# A nanobody against a plant NTF2-related export protein

A protein surface that mixes hydrophobic and polar groups poses two problems at once: a binder has to cover the greasy parts, and it has to make up for the water it strips from the polar ones. This site on the NTF2-related export protein of seed plants (Spermatophyta) is such a surface, a helical face with a strand alongside. All structures and binding outcomes described here came from computational prediction, and none was measured.

Target sequence: MEEQVQMVGRAFVEHYYHLFDSDRSSLSSLYHQSSMLTFEGQKLQGVDDICSKINQLPFDKCHHLISTIDSQPSSFAGGIVVFVSGSLRLSCEEHPLRFSQMFHLIPTPQGSFYVQNDIFASITVKITFVLFFN

Starting nanobody (VHH): DVQLVESGGGLVQPGGSLRLSCAASGFTSETLNDGWFRQAPGKEREFIGTINVETGSAWYAVSEKGRFTISRDNSKNTLYLQMNSLRPEDTAVYYCARLVVIPGNSLKLYWGQGTLVTVSS

Folding the sequences together gives this model.
Amino acid sequence: MEEQVQMVGRAFVEHYYHLFDSDRSSLSSLYHQSSMLTFEGQKLQGVDDICSKINQLPFDKCHHLISTIDSQPSSFAGGIVVFVSGSLRLSCEEHPLRFSQMFHLIPTPQGSFYVQNDIFASITVKITFVLFFN
Amino acid sequence: DVQLVESGGGLVQPGGSLRLSCAASGFTSETLNDGWFRQAPGKEREFIGTINVETGSAWYAVSEKGRFTISRDNSKNTLYLQMNSLRPEDTAVYYCARLVVIPGNSLKLYWGQGTLVTVSS
């Protein structure tokens, strides 16, 4: 159970951003009617609202460059928490945007995974965390 | 019917090398990642490493760095694990796993049946 977390978490991140960067309308089937997305503080629930938000983002093309992928088993049996940090390059902008994103993946009885929780935020204040421990 | 079959296991002396193979058949869905796991007697199954089929990039669990190499022959749809400098603690049943993209873009994990590797003088 826990052993597959690293493989599945890493592969999911690679897969998710490939779909996002190539055809983000195709992401709808990864979400469930109970799924929730928090996008820069805006909360959305359900496949229709989540996919509408993703497809209406104000850019045509983007490219995710992943810096870190961290995965843990969740307390939900077979669940996987994945935390991603990286850079998001938009086609109309010269400078990348730093971001973080968390996914909570839930296994289905058929052996697949869906996104139960999704939290996206740009990273604007990173120094406070590190300095408080020195 | 999808099937993953490991082979190449057996008895090997400490310090020796062994190459495991995993043959895949019956898959109609696109493979995203293949991986290797092992289960030593009385222990939980542990992750060794994974390889992304499209990019060829491999990623390994920290404990396995330097001695094991994962590779793939795409033309034969076959996954390999090269194990060098084997030790008695590497004795385990070795499993391959395949992560595929199913209709609807979800990921599904499949397991092989395992091959026994015994490292003993």
């Amino acid at each position: 159970m826990e052993e597959q977390v690293q493989m599945v978490g890493r592969a999911f991140v690679e897969h998710y951003y490939h779909l996002f960067d190539s055809d983000r309308s195709s992401l709808s089937s990864l979400y469930h009617q109970s799924s929730m997305l928090t996008f820069e503080g805006q909360k959305l629930q359900g496949v229709d609202d989540i996919c509408s938000k993703i497809n209406q983002l104000p850019f045509d093309k983007c490219h995710h460059l992943i810096s870190t992928i961290d995965s843990q088993p969740s307390s939900f049996a077979g669940g996987i928490v994945v935390f991603v940090s990286g850079s998001l390059r938009l086609s109309c902008e010269e400078h990348p945007l730093r971001f973080s994103q968390m996914f909570h993946l839930i296994p289905t009885p058929q052996g697949s995974f869906y996104v139960q929780n999704d939290i996206f935020a740009s990273i604007t204040v990173k120094i406070t965390f590190v300095l408080f421990f020195n | 019917d999808v099937q993953l079959v490991e082979s190449g296991g057996g008895l090997v002396q400490p310090g020796g090398s062994l190459r495991l193979s995993c043959a895949a058949s019956g898959f109609t869905s696109e493979t995203l990642n293949d991986g290797w796991f092992r289960q030593a007697p009385g222990k939980e199954r542990e992750f060794i490493g994974t390889i992304n089929v499209e990019t060829g990039s491999a990623w390994y669990a920290v404990s396995e760095k330097g001695r094991f190499t994962i590779s793939r022959d795409n033309s034969k749809n076959t996954l390999y694990l090269q194990m060098n400098s084997l030790r008695p603690e590497d004795t385990a049943v070795y499993y391959c796993a395949r992560l595929v993209v199913i209709p609807g873009n979800s990921l599904k994990l499949y397991w092989g049946q395992g091959t026994l590797v015994t490292v003993s003088s």

Numbering runs sequentially along each chain and follows no antibody scheme. Each trial made substitutions in the reference, the best binder up to that point, and was compared with it.

## CDR3 and the target's first helix

Trial 1 made N52S+G104N+K108P in the starting design. Binder N52, in CDR2, had hydrogen-bonded to target E14. In CDR3, the G104 backbone had bonded to target S29, and K108 to the backbone of target Q110. The combination yielded a binder predicted to grip far less firmly than the reference, and it was dropped. It could not be placed reliably on the target. Proline may have distorted CDR3, but the three effects could not be separated.

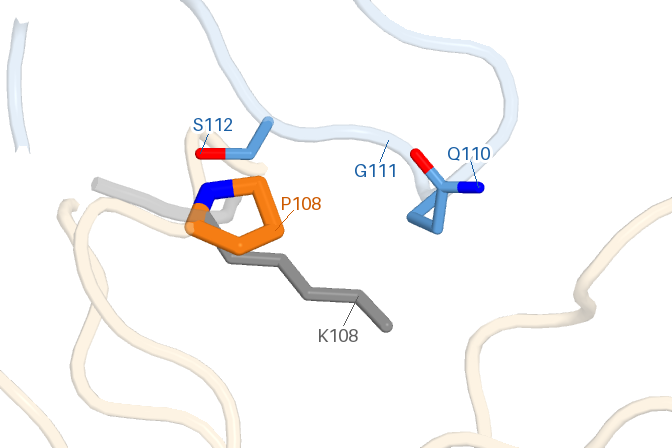
K108P near target Q110, G111 and S112, with the old side chain in gray, the new one in orange and target residues in blue. Only one of the repeated predictions is pictured each time, with dashes for its possible hydrogen bonds; only those that persist from model to model count as bonds in the text.

Trial 2 made K108L alone, replacing the lysine that bonded to the backbone of target Q110. Predicted binding stayed about level, and the reference was retained. Leucine lay against target G111 instead, which suggested that the lysine's hydrogen bond was replaceable.

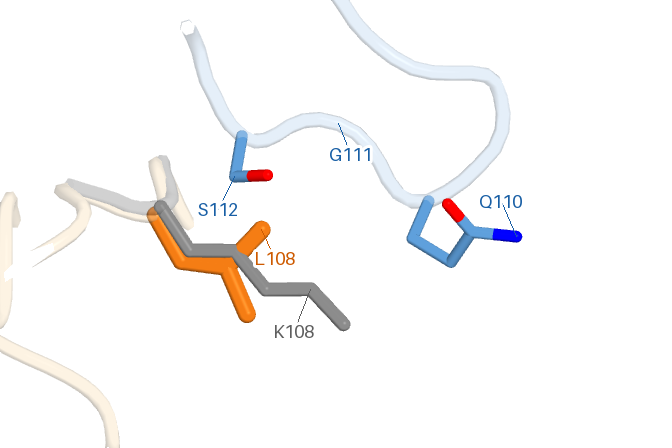
K108L beside target Q110, G111 and S112.

Trial 3, L99V, shortened a CDR3 side chain that rested on target V8. The variant was predicted to bind more strongly and became the reference. Valine sat against target M7 and A11. Binder N33 and N105 gained hydrogen bonds to target E14 and S29, respectively, and binder L107 reached target A11, while binder L32 left A11 and binder L109 left M7. The smaller side chain probably let the surrounding loops settle better on the helix.

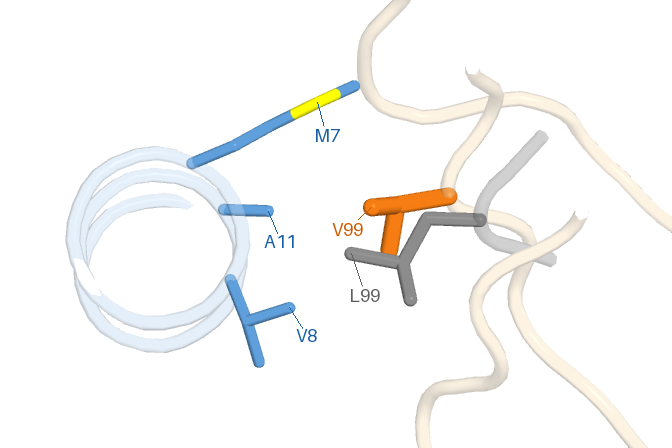
L99V with target M7, V8 and A11.

Trial 4, L109F, put an aromatic ring where a CDR3 leucine touched target Q4 and V8. With L109F, the modelled hold on the target tightened, and the substitution was carried forward with L99V. Phenylalanine kept those contacts and added target M7, while binder framework residue W111 met target E3. The broader ring probably covered this hydrophobic stretch more fully.

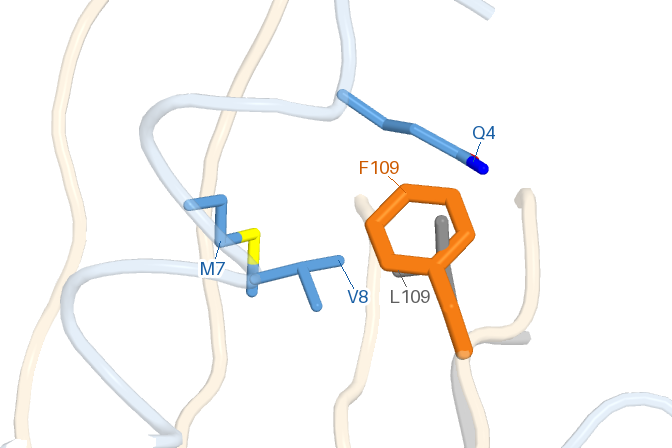
L109F with target Q4, M7 and V8.

## The rim and the surroundings of target M7

Trial 5, E54R, reversed the charge of a CDR2 residue that only grazed target H18. It yielded a binder expected to grip about as firmly as the reference, and was not kept. Arginine leaned on H18, binder T50 reached target R10, and binder N105 reached target L30. These added contacts apparently contributed little.

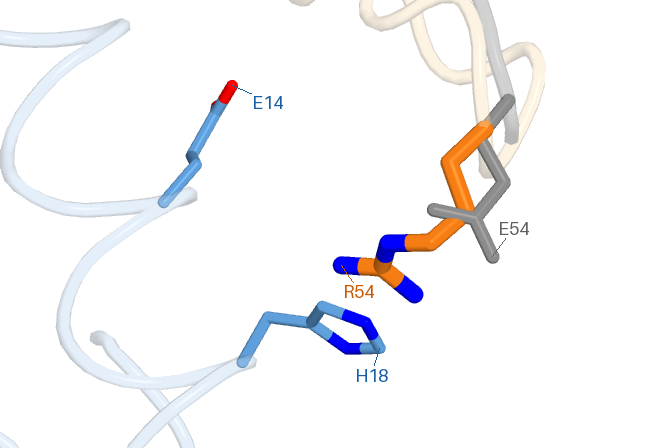
E54R near target E14 and H18.

Trial 6, R98K, exchanged one positive side chain for another at a CDR3 position in marginal contact with target M7. Computed binding stayed put, as did the reference. Lysine was just as peripheral to M7, so the interface probably had little means of telling the two apart.

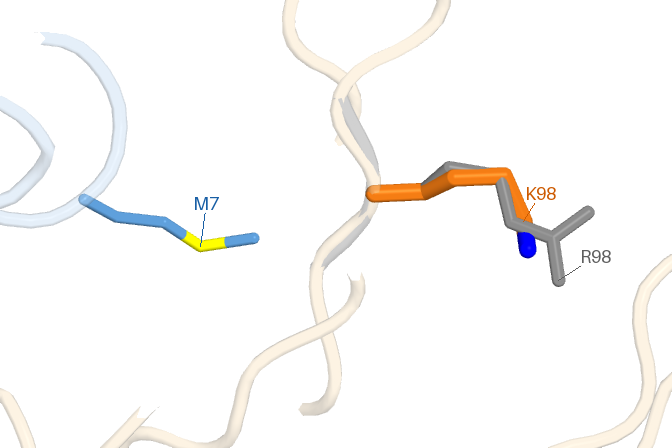
R98K near target M7.

Trial 7 made G35S+I102V+N105S. Binder G35 in CDR1 and I102 in CDR3 had only brushed target M7 and S112, respectively. Binder N105, at the CDR3 tip, had touched target L19 and hydrogen-bonded to target H15, S26 and S29. The variant was predicted to bind far less strongly and was discarded. No trustworthy binding geometry emerged. Uncompensated loss of the asparagine's contacts or crowding at position 35 could have contributed, but neither was tested alone.

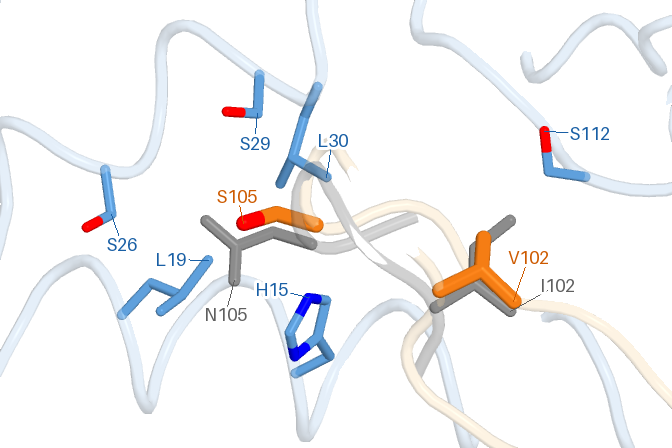
N105S and I102V with target H15, L19, S26, S29 and S112.

Trial 8, A97E, replaced a small CDR3 residue lying against target M7 with an acid. With A97E, the predicted hold loosened greatly, and alanine was retained. Glutamate still touched M7, but binder V99 no longer did, and binder N105 lost its bonds to target S26 and S29. Binder L107 gained a backbone hydrogen bond to target S112, and binder F109 met target F113. A larger, charged group beside the methionine was probably costly to bury and shifted the loop.

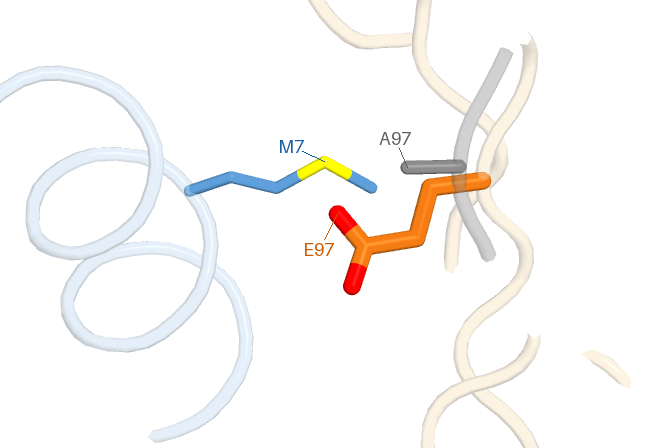
A97E beside target M7.

Trial 9, F109R, replaced the binder ring covering target Q4, M7 and V8. Predicted binding went down sharply, so phenylalanine stayed. Arginine bonded to the backbone of Q4 and touched V8, but gave up M7. Binder F37, R45 and W111 lost target E3, although binder F47 picked it up. Alongside the results for leucine and phenylalanine, this suggested that hydrophobic coverage mattered more here than a new hydrogen bond.

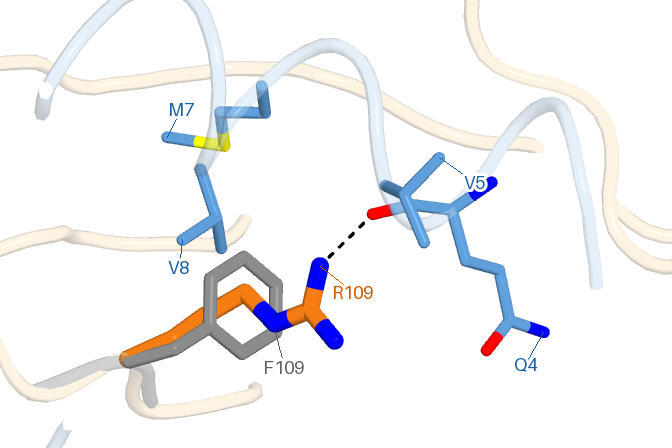
F109R with target Q4, V5, M7 and V8.

## The CDR3 tip and the polar edge of the helix

Trial 10, G104R, added a long side chain at a CDR3 position whose backbone bonded to target S29. Modelled binding was essentially unchanged, and the reference stood. The backbone bond survived, and arginine also rested on S29. The position seemed to offer room for a side chain but little reward for one.

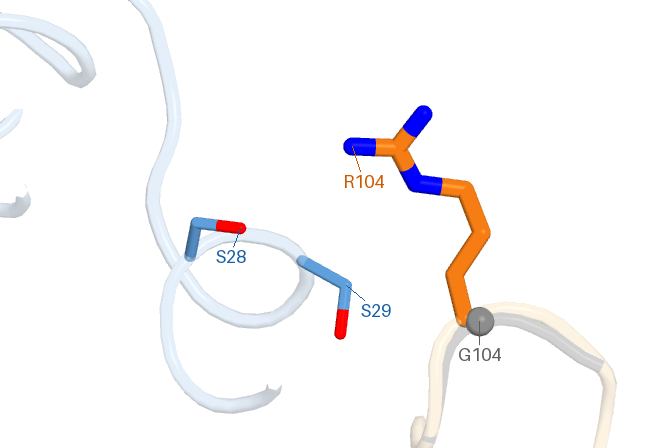
G104R near target S28 and S29.

Trial 11 made G35A+I102V+N105S. As before, binder G35 and I102 had skimmed target M7 and S112, while binder N105 had engaged target H15, L19, S26 and S29. The variant was predicted to bind much less strongly and was set aside. Alanine contacted M7, valine made no lasting contact, and serine kept only the backbone bond to H15. Giving up the tip's contacts with nothing nearby to replace them was a plausible cause, although I102V or a side chain at position 35 could also have been responsible.

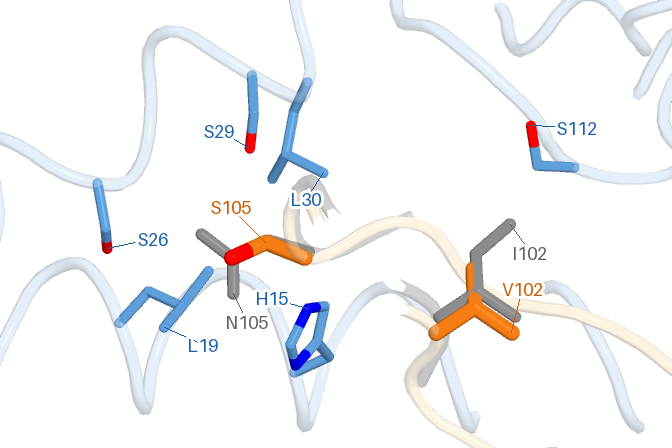
N105S and I102V among target H15, L19, S26, S29, L30 and S112.

Trial 12, N52F, put a ring in place of the CDR2 amide that bonded to target E14. With N52F, the computed hold was about the same, and the substitution was not adopted. Phenylalanine spread over target R10, A11 and E14, while the hydrogen bonds to E14 from binder positions 52 and 33 disappeared. New packing may have roughly balanced the lost polar contacts.

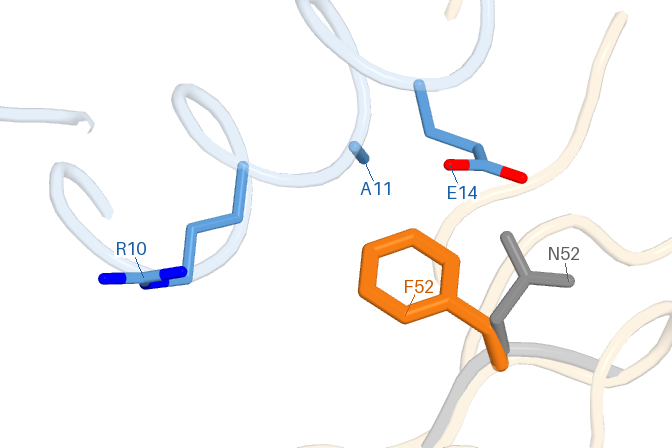
N52F with target R10, A11 and E14.

Trial 13 changed the CDR3 tip with G104N+N105G+S106H. Binder G104 had bonded to target S29, binder N105 had engaged target H15, L19, S26 and S29, and binder S106 had lain at the fringe of target S29, L30, S112 and F113. The combination yielded a binder predicted to grip more firmly, and all three substitutions entered the reference.

Histidine hydrogen-bonded to target S112 and lay along the strand residues S112, F113 and Y114, while binder N104 and G105 kept only faint contact. Binder T50 gained target R10 and binder V99 gained target V8, whereas binder L107 left target A11 and H15. The loop seemed to have traded its attachment to the helices for one to the strand, perhaps helped by glycine's flexibility. No single substitution could be credited.

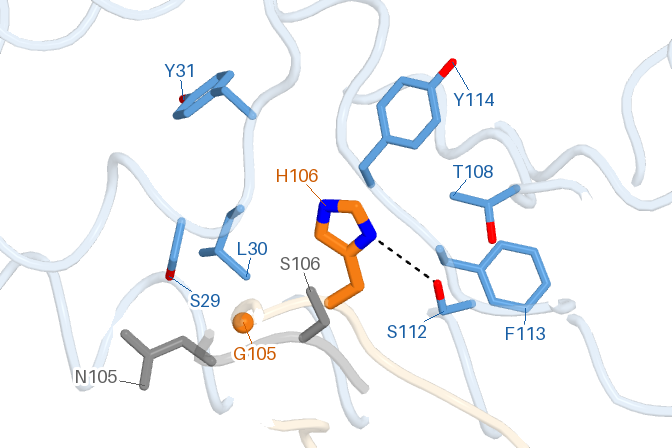
S106H and N105G with target S29, L30, S112, F113 and Y114.

## The helix face and the neighboring strand

Trial 14 made N33V+W59D+N104L. Binder N33 in CDR1 had touched target A11 and bonded to target E14, binder W59 in CDR2 had rested on target R10, and binder N104 had grazed target S29. Predicted binding fell steeply, and the reference was kept. Valine touched target M7 and A11 without bonding to E14, aspartate formed a salt bridge with R10, and leucine remained marginal. Binder F47 lost M7, binder T50 moved from R10 to M7, and binder L107 regained A11. Binder E44 also came close to the like-charged target E2. This repulsion, or the loss of the tryptophan ring or of N33's polar contact, may have outweighed the salt bridge.

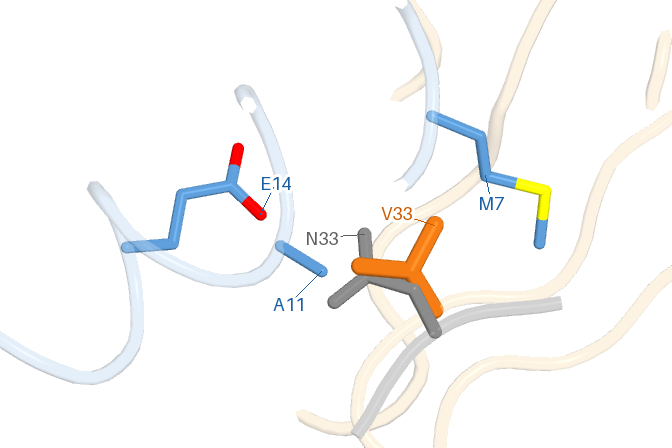
N33V with target M7, A11 and E14.

Trial 15, V99Y, enlarged the CDR3 residue nestled among target M7, V8 and A11. The variant was expected to bind far less strongly, and valine stayed. Tyrosine kept V8 and A11 but lost M7. Binder H106 came away from target F113 and Y114, although binder L107 regained target H15. Since valine had also outperformed leucine, the space probably suited a compact side chain.

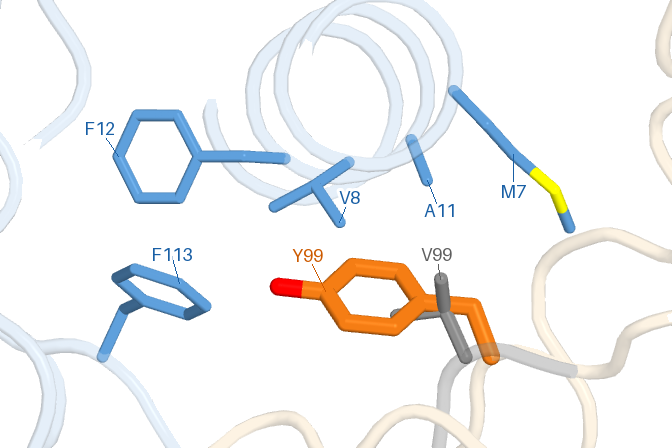
V99Y with target M7, V8, A11, F12 and F113.

Trial 16, N104T, changed the tip residue that lightly brushed target S29. With N104T, the predicted hold was effectively unchanged, and the reference remained. Threonine made equally little contact, as might be expected at an exposed position. A salt bridge appeared between binder R45 and target E3 without evident benefit.

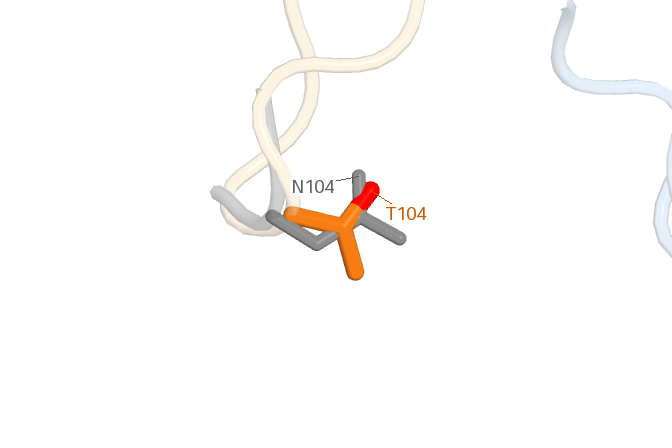
N104T, with no target residue close enough to be drawn.

Trial 17, N104L, placed a hydrophobic side chain at the same position on the edge of target S29. It yielded a binder modelled to grip about as firmly as the reference, and was not carried forward. Leucine also scarcely reached S29. This pointed to N33V, W59D or both as the likelier source of the loss in trial 14.

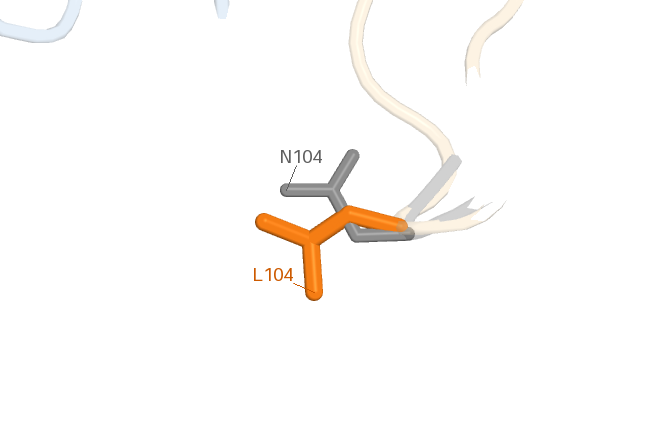
N104L, with no target residue near enough to appear.

Trial 18, H106Q, replaced the CDR3 histidine that bonded to target S112 and lay along target S112, F113 and Y114. Predicted binding held steady, and histidine was retained. Glutamine preserved the S112 bond and the F113 contact. Binder L107 regained target A11 and H15, binder K108 touched target G111, and binder V99 lost target V8. A polar side chain long enough to reach the strand appeared sufficient, even without a ring.

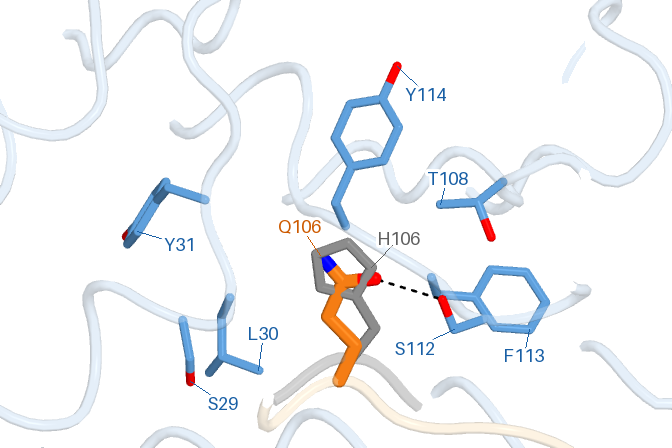
H106Q with target S29, L30, S112, F113 and Y114.

## The whole interface

The best design was the reference established in trial 13, which carried L99V+G104N+N105G+S106H+L109F. It was predicted to bind far better than the starting nanobody, and its interface was modelled with confidence.

Final sequence: DVQLVESGGGLVQPGGSLRLSCAASGFTSETLNDGWFRQAPGKEREFIGTINVETGSAWYAVSEKGRFTISRDNSKNTLYLQMNSLRPEDTAVYYCARVVVIPNGHLKFYWGQGTLVTVSS

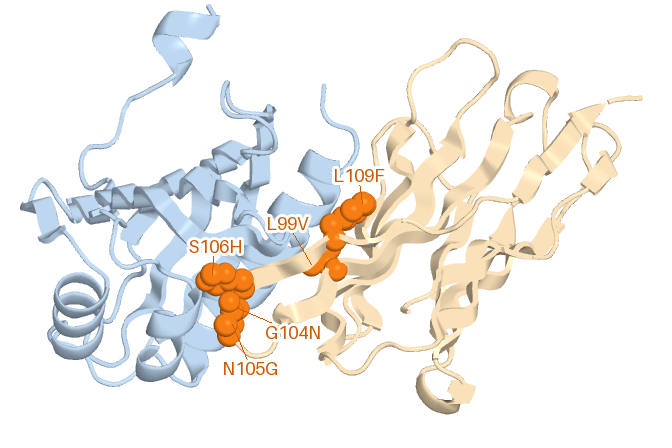
The final complex, with the target in pale blue, the binder in pale orange and side chains that differ from the start as orange spheres.

The predictions favored a closely fitted hydrophobic cover over target M7, V8 and A11. In the binder, this meant a small alanine at 97, a compact valine at 99 and an aromatic phenylalanine at 109, with framework F37 and F47 also contacting M7. Beside this core, binder N33 and N52 hydrogen-bonded to target E14, and binder T50 and W59 rested on target R10, although phenylalanine served about as well at 52.

On the strand side, the favored binder tip combined G105 with histidine or glutamine at 106, bonded to target S112. In the final design, binder L107 also touched target F12 and formed a backbone hydrogen bond with target F113. Binder positions 54, 98, 104 and 108 accepted the single substitutions tried there without a predicted gain.

The clearest things to avoid were charge at binder positions 97 and 109 and bulk at 99. Combinations containing K108P, N33V+W59D, or I102V+N105S with a side chain at 35 were also strongly disfavored, though their individual causes remained unresolved. Extra contacts at the rim were seldom enough on their own: the predictions rewarded a good fit around target M7 and a CDR3 tip that reached the strand.